User: How does this nanobody sit on its target, a bacterial four helix bundle protein?

Target: METVKSYRDLKVWQRAMDLAVAAYELTRGFPRDEQFGLTSQIRRATVSTAANIAEGYGRSTKGAYLSFLRIAQGSLKEVETHLILATRVSVCTETATKPLLEETDELGRMLRALIVRLEQHVDR

Starting design: QVQLVESGGGLVQAGGSLRLSCAASGRTFSGRTMAWFRQAPGKEREFVAAVNAGGITNYADSVKGRFTISRDNAKNTVFLQMNSLKPEDTAVYYCAASILLYPSVSPSRYQYWGQGTQVTVSS

Folding the sequences together gives this model.
Amino acid sequence: METVKSYRDLKVWQRAMDLAVAAYELTRGFPRDEQFGLTSQIRRATVSTAANIAEGYGRSTKGAYLSFLRIAQGSLKEVETHLILATRVSVCTETATKPLLEETDELGRMLRALIVRLEQHVDR
Amino acid sequence: QVQLVESGGGLVQAGGSLRLSCAASGRTFSGRTMAWFRQAPGKEREFVAAVNAGGITNYADSVKGRFTISRDNAKNTVFLQMNSLKPEDTAVYYCAASILLYPSVSPSRYQYWGQGTQVTVSS
Repeated sequence: METVKSYRDLKVWQRAMDLAVAAYELTRGFPRDEQFGLTSQIRRATVSTAANIAEGYGRSTKGAYLSFLRIAQGSLKEVETHLILATRVSVCTETATKPLLEETDELGRMLRALIVRLEQHVDR
Repeated sequence: QVQLVESGGGLVQAGGSLRLSCAASGRTFSGRTMAWFRQAPGKEREFVAAVNAGGITNYADSVKGRFTISRDNAKNTVFLQMNSLKPEDTAVYYCAASILLYPSVSPSRYQYWGQGTQVTVSS
């Protein structure tokens, strides 16, 4: 039996959800032949970022929580890579991806700060 | 880091006009939905107006026909032209930015906020 605060109260989770919504908005404008390509990959990675934050929050140990947060970091780097690629192959404009790339960067800093905080408590 | 800086607030008589400006630092804000919110003492932050990157606007009913939101994407600046001001418009006005396309009335949909500028409308 575990005492649970809602992961929905976490700012990092809320920002990850906003990024996912923005990615859905962006990829609705992608060409149909990207339906199983960049559209699918970007959406999956943004959803995975938020989902892994939520999954880690529900775990009973700091080690498990850290493990899921690191998975979320990986998913976020995948989002960044796919957004940059989408611009380079002219699937969307740099102007359209710029706010999402800025948000992935900010979210990455938030995730790193949380991980460092948790690692400090573990190291004691 | 992203900063929004409001200006143009001040004291004005009822019926008067003011123009608020919000400058976004850096060109990294292109493509964002920009909004104005306001907060009077003892009240919750209230939606005023928003404009998305495509120019779609949304206004609170209390300001329709009196206030106009506009944006200058070249200068990364959003404006709020406030006409026919009333004492009820007295508040701190906040600029906000969102990565979402819909010009939402909800403060929770905006990720970045300015520090606010005071508008006081005297009778």

Expert: All structures and outcomes here are a model's predictions, not measurements, and real binding may differ. Numbering runs sequentially along each chain, without an antibody scheme.

Two binder loops lie against the target's helices. In CDR3, I99 and L100 cover a patch formed by target D18, V21, A22 and E103, while L101 meets target E25. Binder R109, Q111 and Y112 add polar contacts among target R15, D18 and E103. In CDR1, T28 and R32 reach target K98, P99 and E102. This is the working design until a variant beats it.

User: Say whether L to D at position 101 raises binding.

Expert: It doesn't; it lowers predicted binding. Binder L101 rests against target E25 and hydrogen bonds to it through the backbone. The variant has no reliable pose, but aspartate may repel that glutamate.

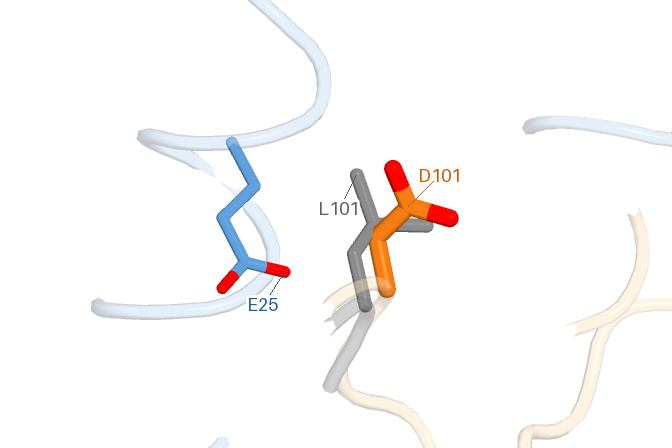
L to D at position 101 beside target E25, with the old side chain gray, the new one orange and the target blue. Only one of the repeated predictions is pictured each time, with dashes for its possible hydrogen bonds; the discussion ignores those that don't recur across predictions.

User: Is the variant with F to R at position 29 and L to R at position 100 worth pursuing for binding?

Expert: No, it is predicted to bind far worse. Binder F29 has no steady target contact, whereas L100 covers target V21 and A22. The new placement is uncertain. Arginine probably suits that nonpolar patch poorly, though either replacement could be responsible.

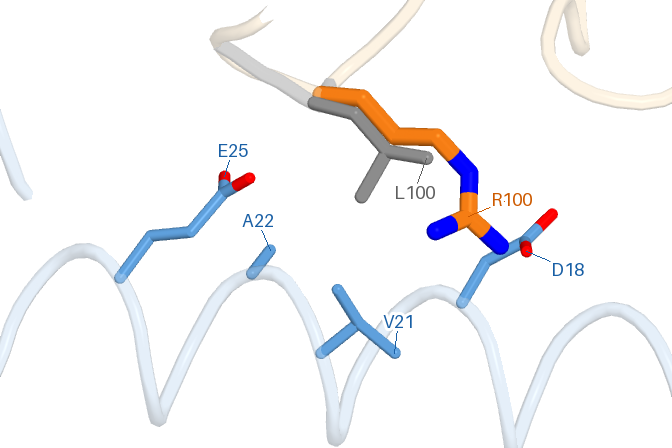
L to R at position 100, overlaid on the earlier pose, with target D18, V21, A22 and E25.

User: Is this binder improved by R to K at position 32 and L to V at position 101?

Expert: It appears not; modelled binding worsens. Binder R32 lies on target P99 and forms a salt bridge with E102, while binder L101 touches target E25. Shorter side chains might reach these partners less well, but no dependable pose shows this.

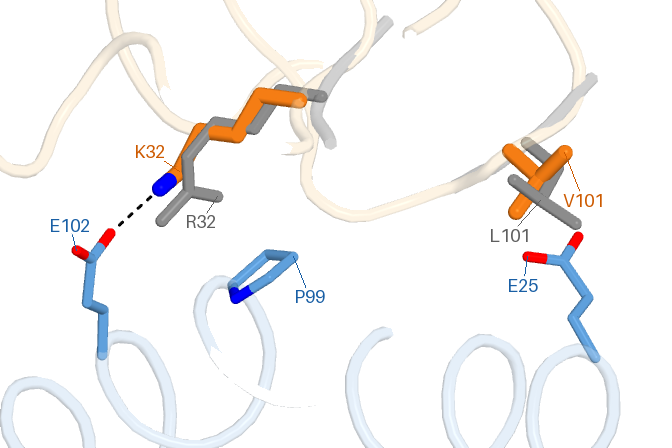
R to K at position 32 and L to V at position 101, with target E25, P99 and E102.

User: Does the variant with R to D at position 32 and L to N at position 100 hold on more tightly?

Expert: Seemingly not; its predicted grip loosens greatly, and its position is unclear. An acid replaces the partner of target E102, and a polar amide replaces the leucine on target V21 and A22. Either could hurt.

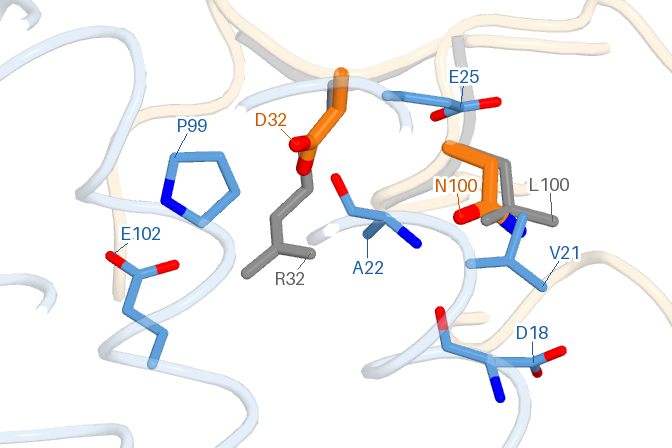
R to D at position 32 and L to N at position 100, overlaid on the earlier pose, with target V21, A22 and E102.

User: Say whether T to L at position 28 raises binding.

Expert: It doesn't; computed binding falls. Binder T28 touches target K98 and hydrogen bonds to E102. Leucine lacks threonine's hydroxyl, a plausible cause, although its own contacts cannot be assigned.

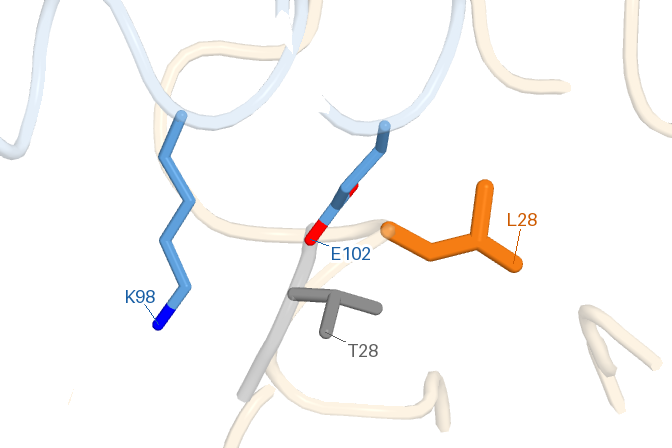
T to L at position 28, overlaid on the earlier pose, with target K98 and E102.

User: Is R to E at position 32 with L to R at position 100 worth pursuing?

Expert: No, expected binding is much worse, with no trustworthy pose. Glutamate could turn the attraction to target E102 into repulsion, and arginine would bring charge to target V21 and A22. Their effects cannot be separated.

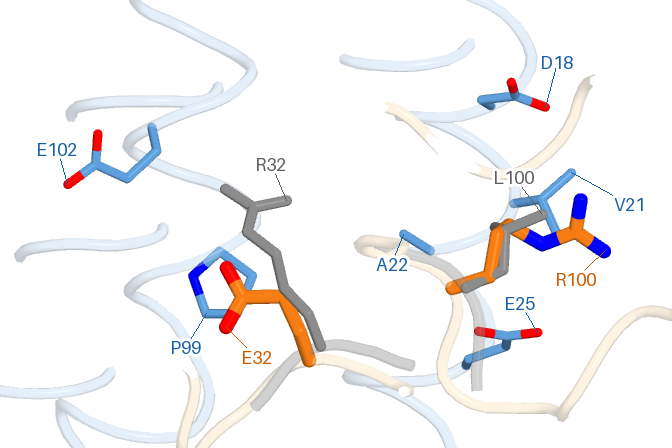
R to E at position 32 and L to R at position 100, with target V21, A22 and E102.

User: Is the binder improved by R to N at position 109?

Expert: It appears not; predicted binding worsens. Binder R109 forms a salt bridge with target D18, which neutral asparagine cannot do. That is the likely cost, though the variant cannot be placed reliably.

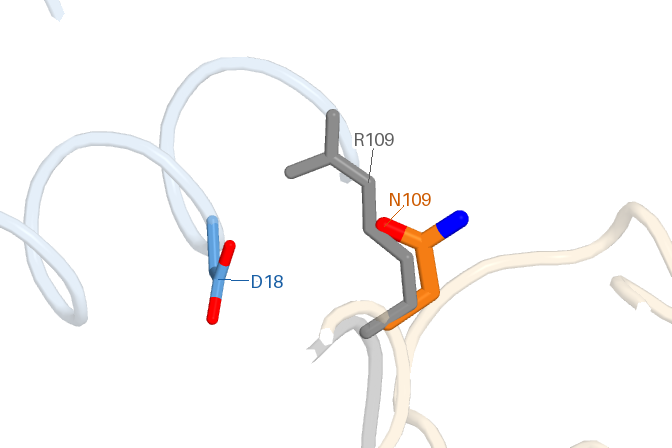
R to N at position 109, with target D18.

User: Do S to D at position 30 and R to Y at position 32 give a tighter hold?

Expert: Seemingly yes; the modelled hold is far tighter, and this becomes the working design. Binder S30 only grazes target T95, whereas D30 forms a salt bridge with target K98. Binder Y32 still lies on target P99, with a hydrogen bond to E102 replacing the salt bridge. Binder T28 gains a backbone hydrogen bond to target K98, while binder Y112 loses its bond to target E103. The new charge pair and the ring against proline may both help.

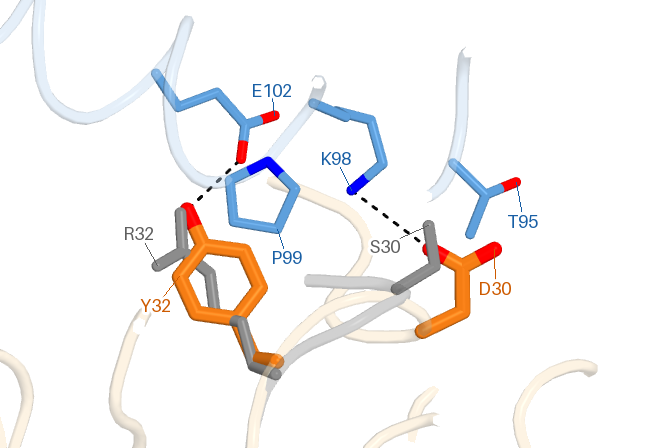
S to D at position 30 and R to Y at position 32, with target T95, K98, P99 and E102.

User: Say whether T to P at position 28 with G to N at position 31 raises binding.

Expert: It doesn't; predicted binding drops sharply, leaving no clear pose. Binder T28 hydrogen bonds to target K98, and binder G31 brushes target T95 and P99. Proline removes a hydroxyl and restricts the backbone, while asparagine adds bulk, so either might distort the loop.

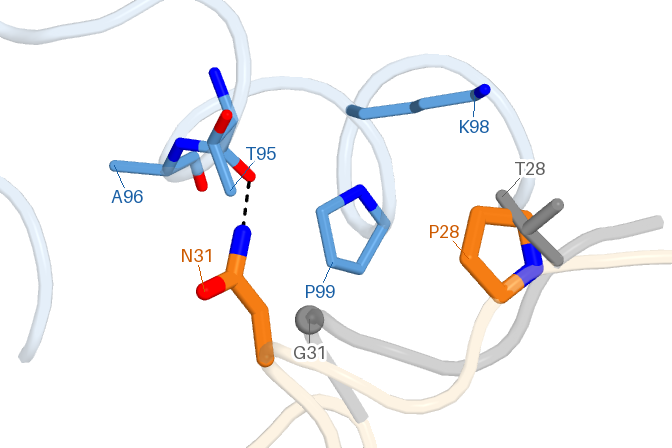
T to P at position 28 and G to N at position 31, with target T95, K98 and P99.

User: Is the variant with L to E at position 100 and Y to R at position 102 worth pursuing?

Expert: No, it is expected to bind far worse. Binder E100 keeps leucine's contact with target A22, but loses V21 and sits near the like charge of E25, a likely penalty. Binder position 102 trades packing against target E25 for a backbone hydrogen bond, and binder Y32 gains packing against target E102.

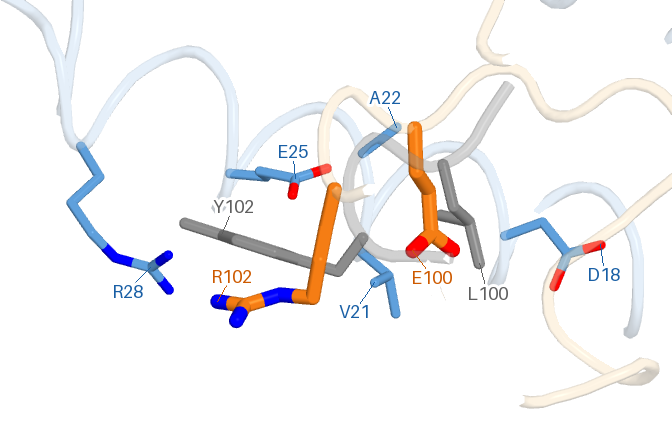
L to E at position 100 and Y to R at position 102, with target V21, A22 and E25.

User: Is the binder improved by D to F at position 30?

Expert: It appears not; computed binding worsens greatly. Phenylalanine leans on target T95 and binder L100 picks up target D18, but target K98 loses both its salt bridge and its backbone hydrogen bond with binder T28. The added packing apparently cannot compensate.

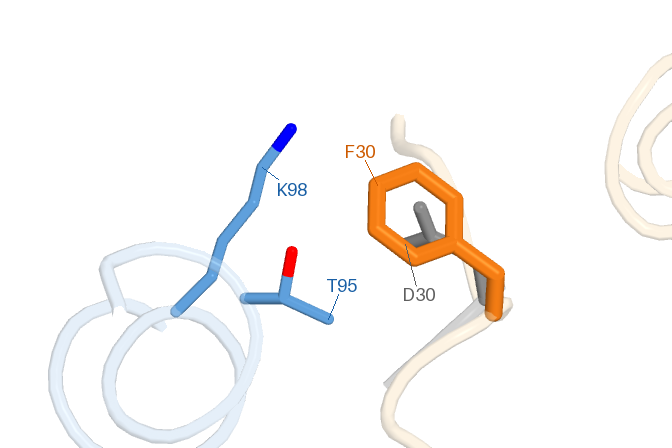
D to F at position 30, with target T95 and K98.

User: Does the variant with only Y to R at position 102 hold on more tightly?

Expert: Seemingly yes; predicted binding improves, and R102 joins the working design. Tyrosine's packing against target E25 gives way to a backbone hydrogen bond, and binder R109 gains packing against target D18. Positive charge may suit this acidic area, although no new salt bridge appears. This also points to binder E100 as the harmful half of the earlier pair.

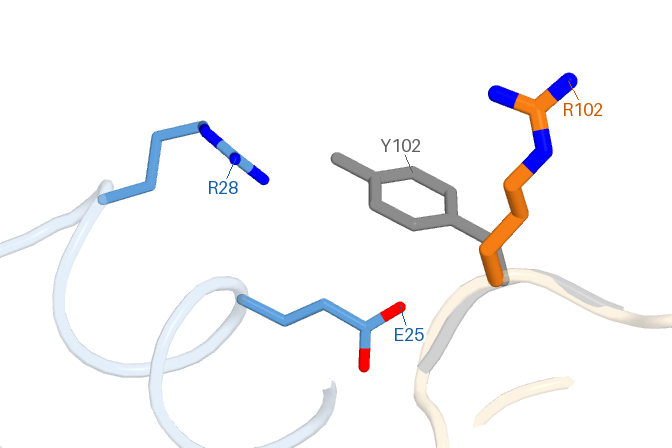
Y to R at position 102, with target E25 and R28.

User: Say whether T to M at position 28 with G to F at position 31 raises binding.

Expert: It doesn't; modelled binding falls steeply. Binder T28 now only skims target K98, as binder G31 does target T95 and P99. Such light contacts hardly explain the loss, and the new pose is uncertain; the loop may lack room for larger residues.

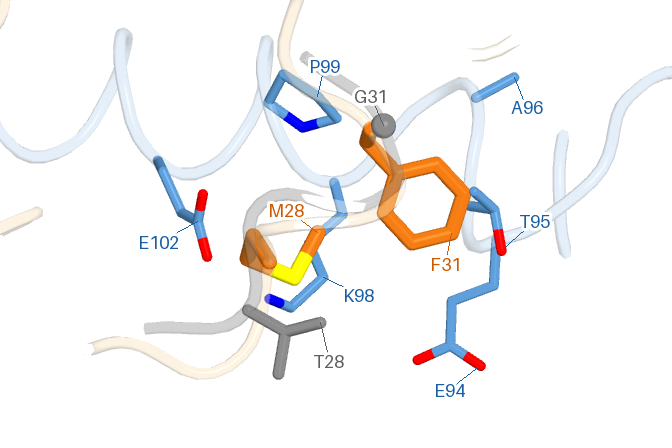
T to M at position 28 and G to F at position 31, overlaid on the earlier pose, with target T95, K98 and P99.

User: Is L to F at position 100 worth pursuing?

Expert: No, predicted binding is much worse. Phenylalanine keeps leucine's contacts with target D18, V21 and A22 and adds E25. Binder D30 regains a salt bridge to target K98 that the working design lacks, and binder Y112 gains hydrogen bonds to target R15 and E103. However, binder R109 loses its packing and salt bridge with target D18. The ring may shift the loop at a cost that outweighs the extra contacts.

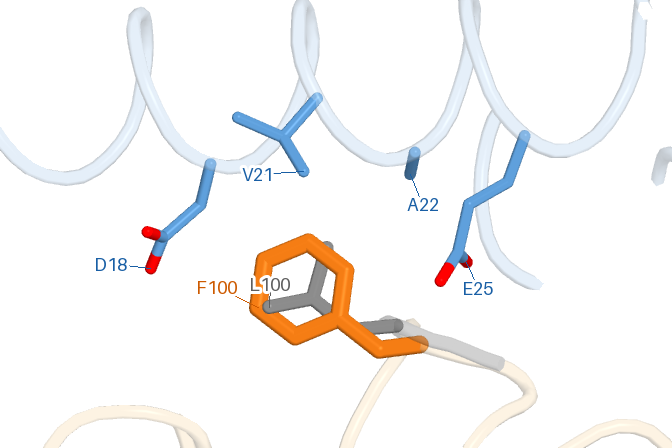
L to F at position 100, with target D18, V21, A22 and E25.

User: Is the binder improved by G to E at position 54 and Q to Y at position 111?

Expert: It appears so; computed binding improves, and both enter the working design. Binder Y111 keeps glutamine's contact with target R15 and hydrogen bond to D18, and adds packing against target D18 and E103. Position 54, in CDR2, has no steady target contact before or after. The broader ring is a plausible explanation, but neither replacement is tested alone.

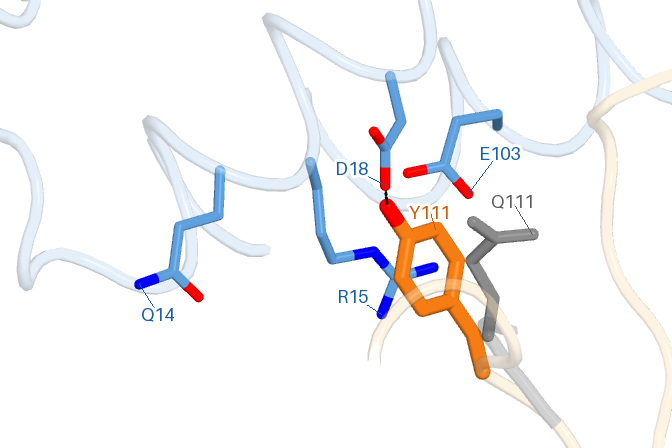
Q to Y at position 111, with target Q14, R15, D18 and E103.

User: Does the variant with I to H at position 99 and R to K at position 109 hold on more tightly?

Expert: Seemingly not; its predicted grip loosens greatly. Histidine keeps isoleucine's contacts with target P99 and E103 but loses A22. Lysine preserves the packing and salt bridge with target D18, while binder Y111 stops packing against target D18 and E103. A poorer fit seems likely, from either replacement or both.

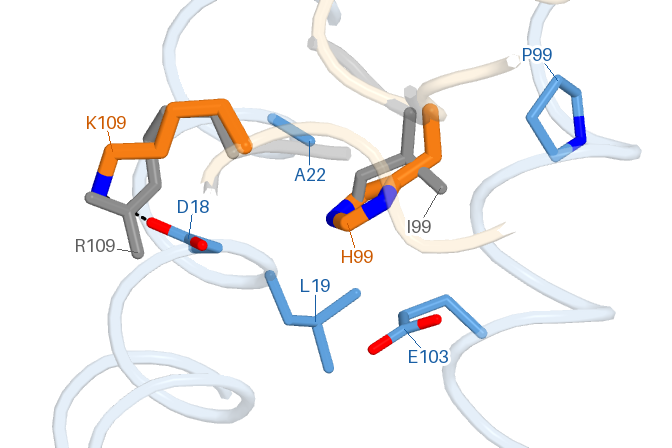
I to H at position 99 and R to K at position 109, with target D18, A22, P99 and E103.

User: Which design is best overall?

Expert: The working design carrying D30, Y32, E54, R102 and Y111. It has a confidently modelled interface and is predicted to bind far better than the start.

Final design: QVQLVESGGGLVQAGGSLRLSCAASGRTFDGYTMAWFRQAPGKEREFVAAVNAEGITNYADSVKGRFTISRDNAKNTVFLQMNSLKPEDTAVYYCAASILLRPSVSPSRYYYWGQGTQVTVSS

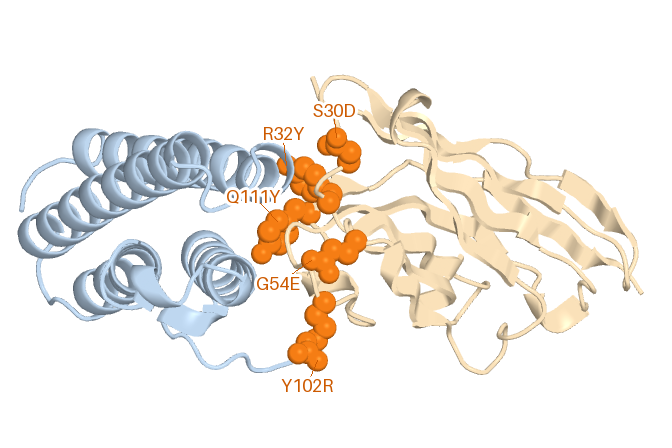
The whole final complex, with the target pale blue, the binder pale orange and side chains that differ from the start as orange spheres.

User: What does this target want from a binder?

Expert: The predictions favor an aliphatic CDR3 core, with I99 against target A22, P99 and E103, L100 against target D18, V21 and A22, and L101 against target E25. Around it they favor partners for the target's acids: binder L101 and R102 making backbone hydrogen bonds to E25, binder R109 pairing with D18, and binder Y111 offering D18 both packing and a hydrogen bond.

In CDR1 they favor D30 together with Y32, whose ring rests on target P99. In the final model, target E102 takes a hydrogen bond from binder Y32 and a salt bridge from binder R27. The bridge from binder D30 to target K98 is absent there, so it is a less certain anchor.

The predictions argue against an acid or a bulky ring at binder position 100, aspartate at 101, asparagine at 109, leucine at 28 and phenylalanine at 30. Arginine or asparagine at 100, acids at 32, larger residues at 31 and histidine at 99 also look unfavorable, though that evidence comes only from paired replacements.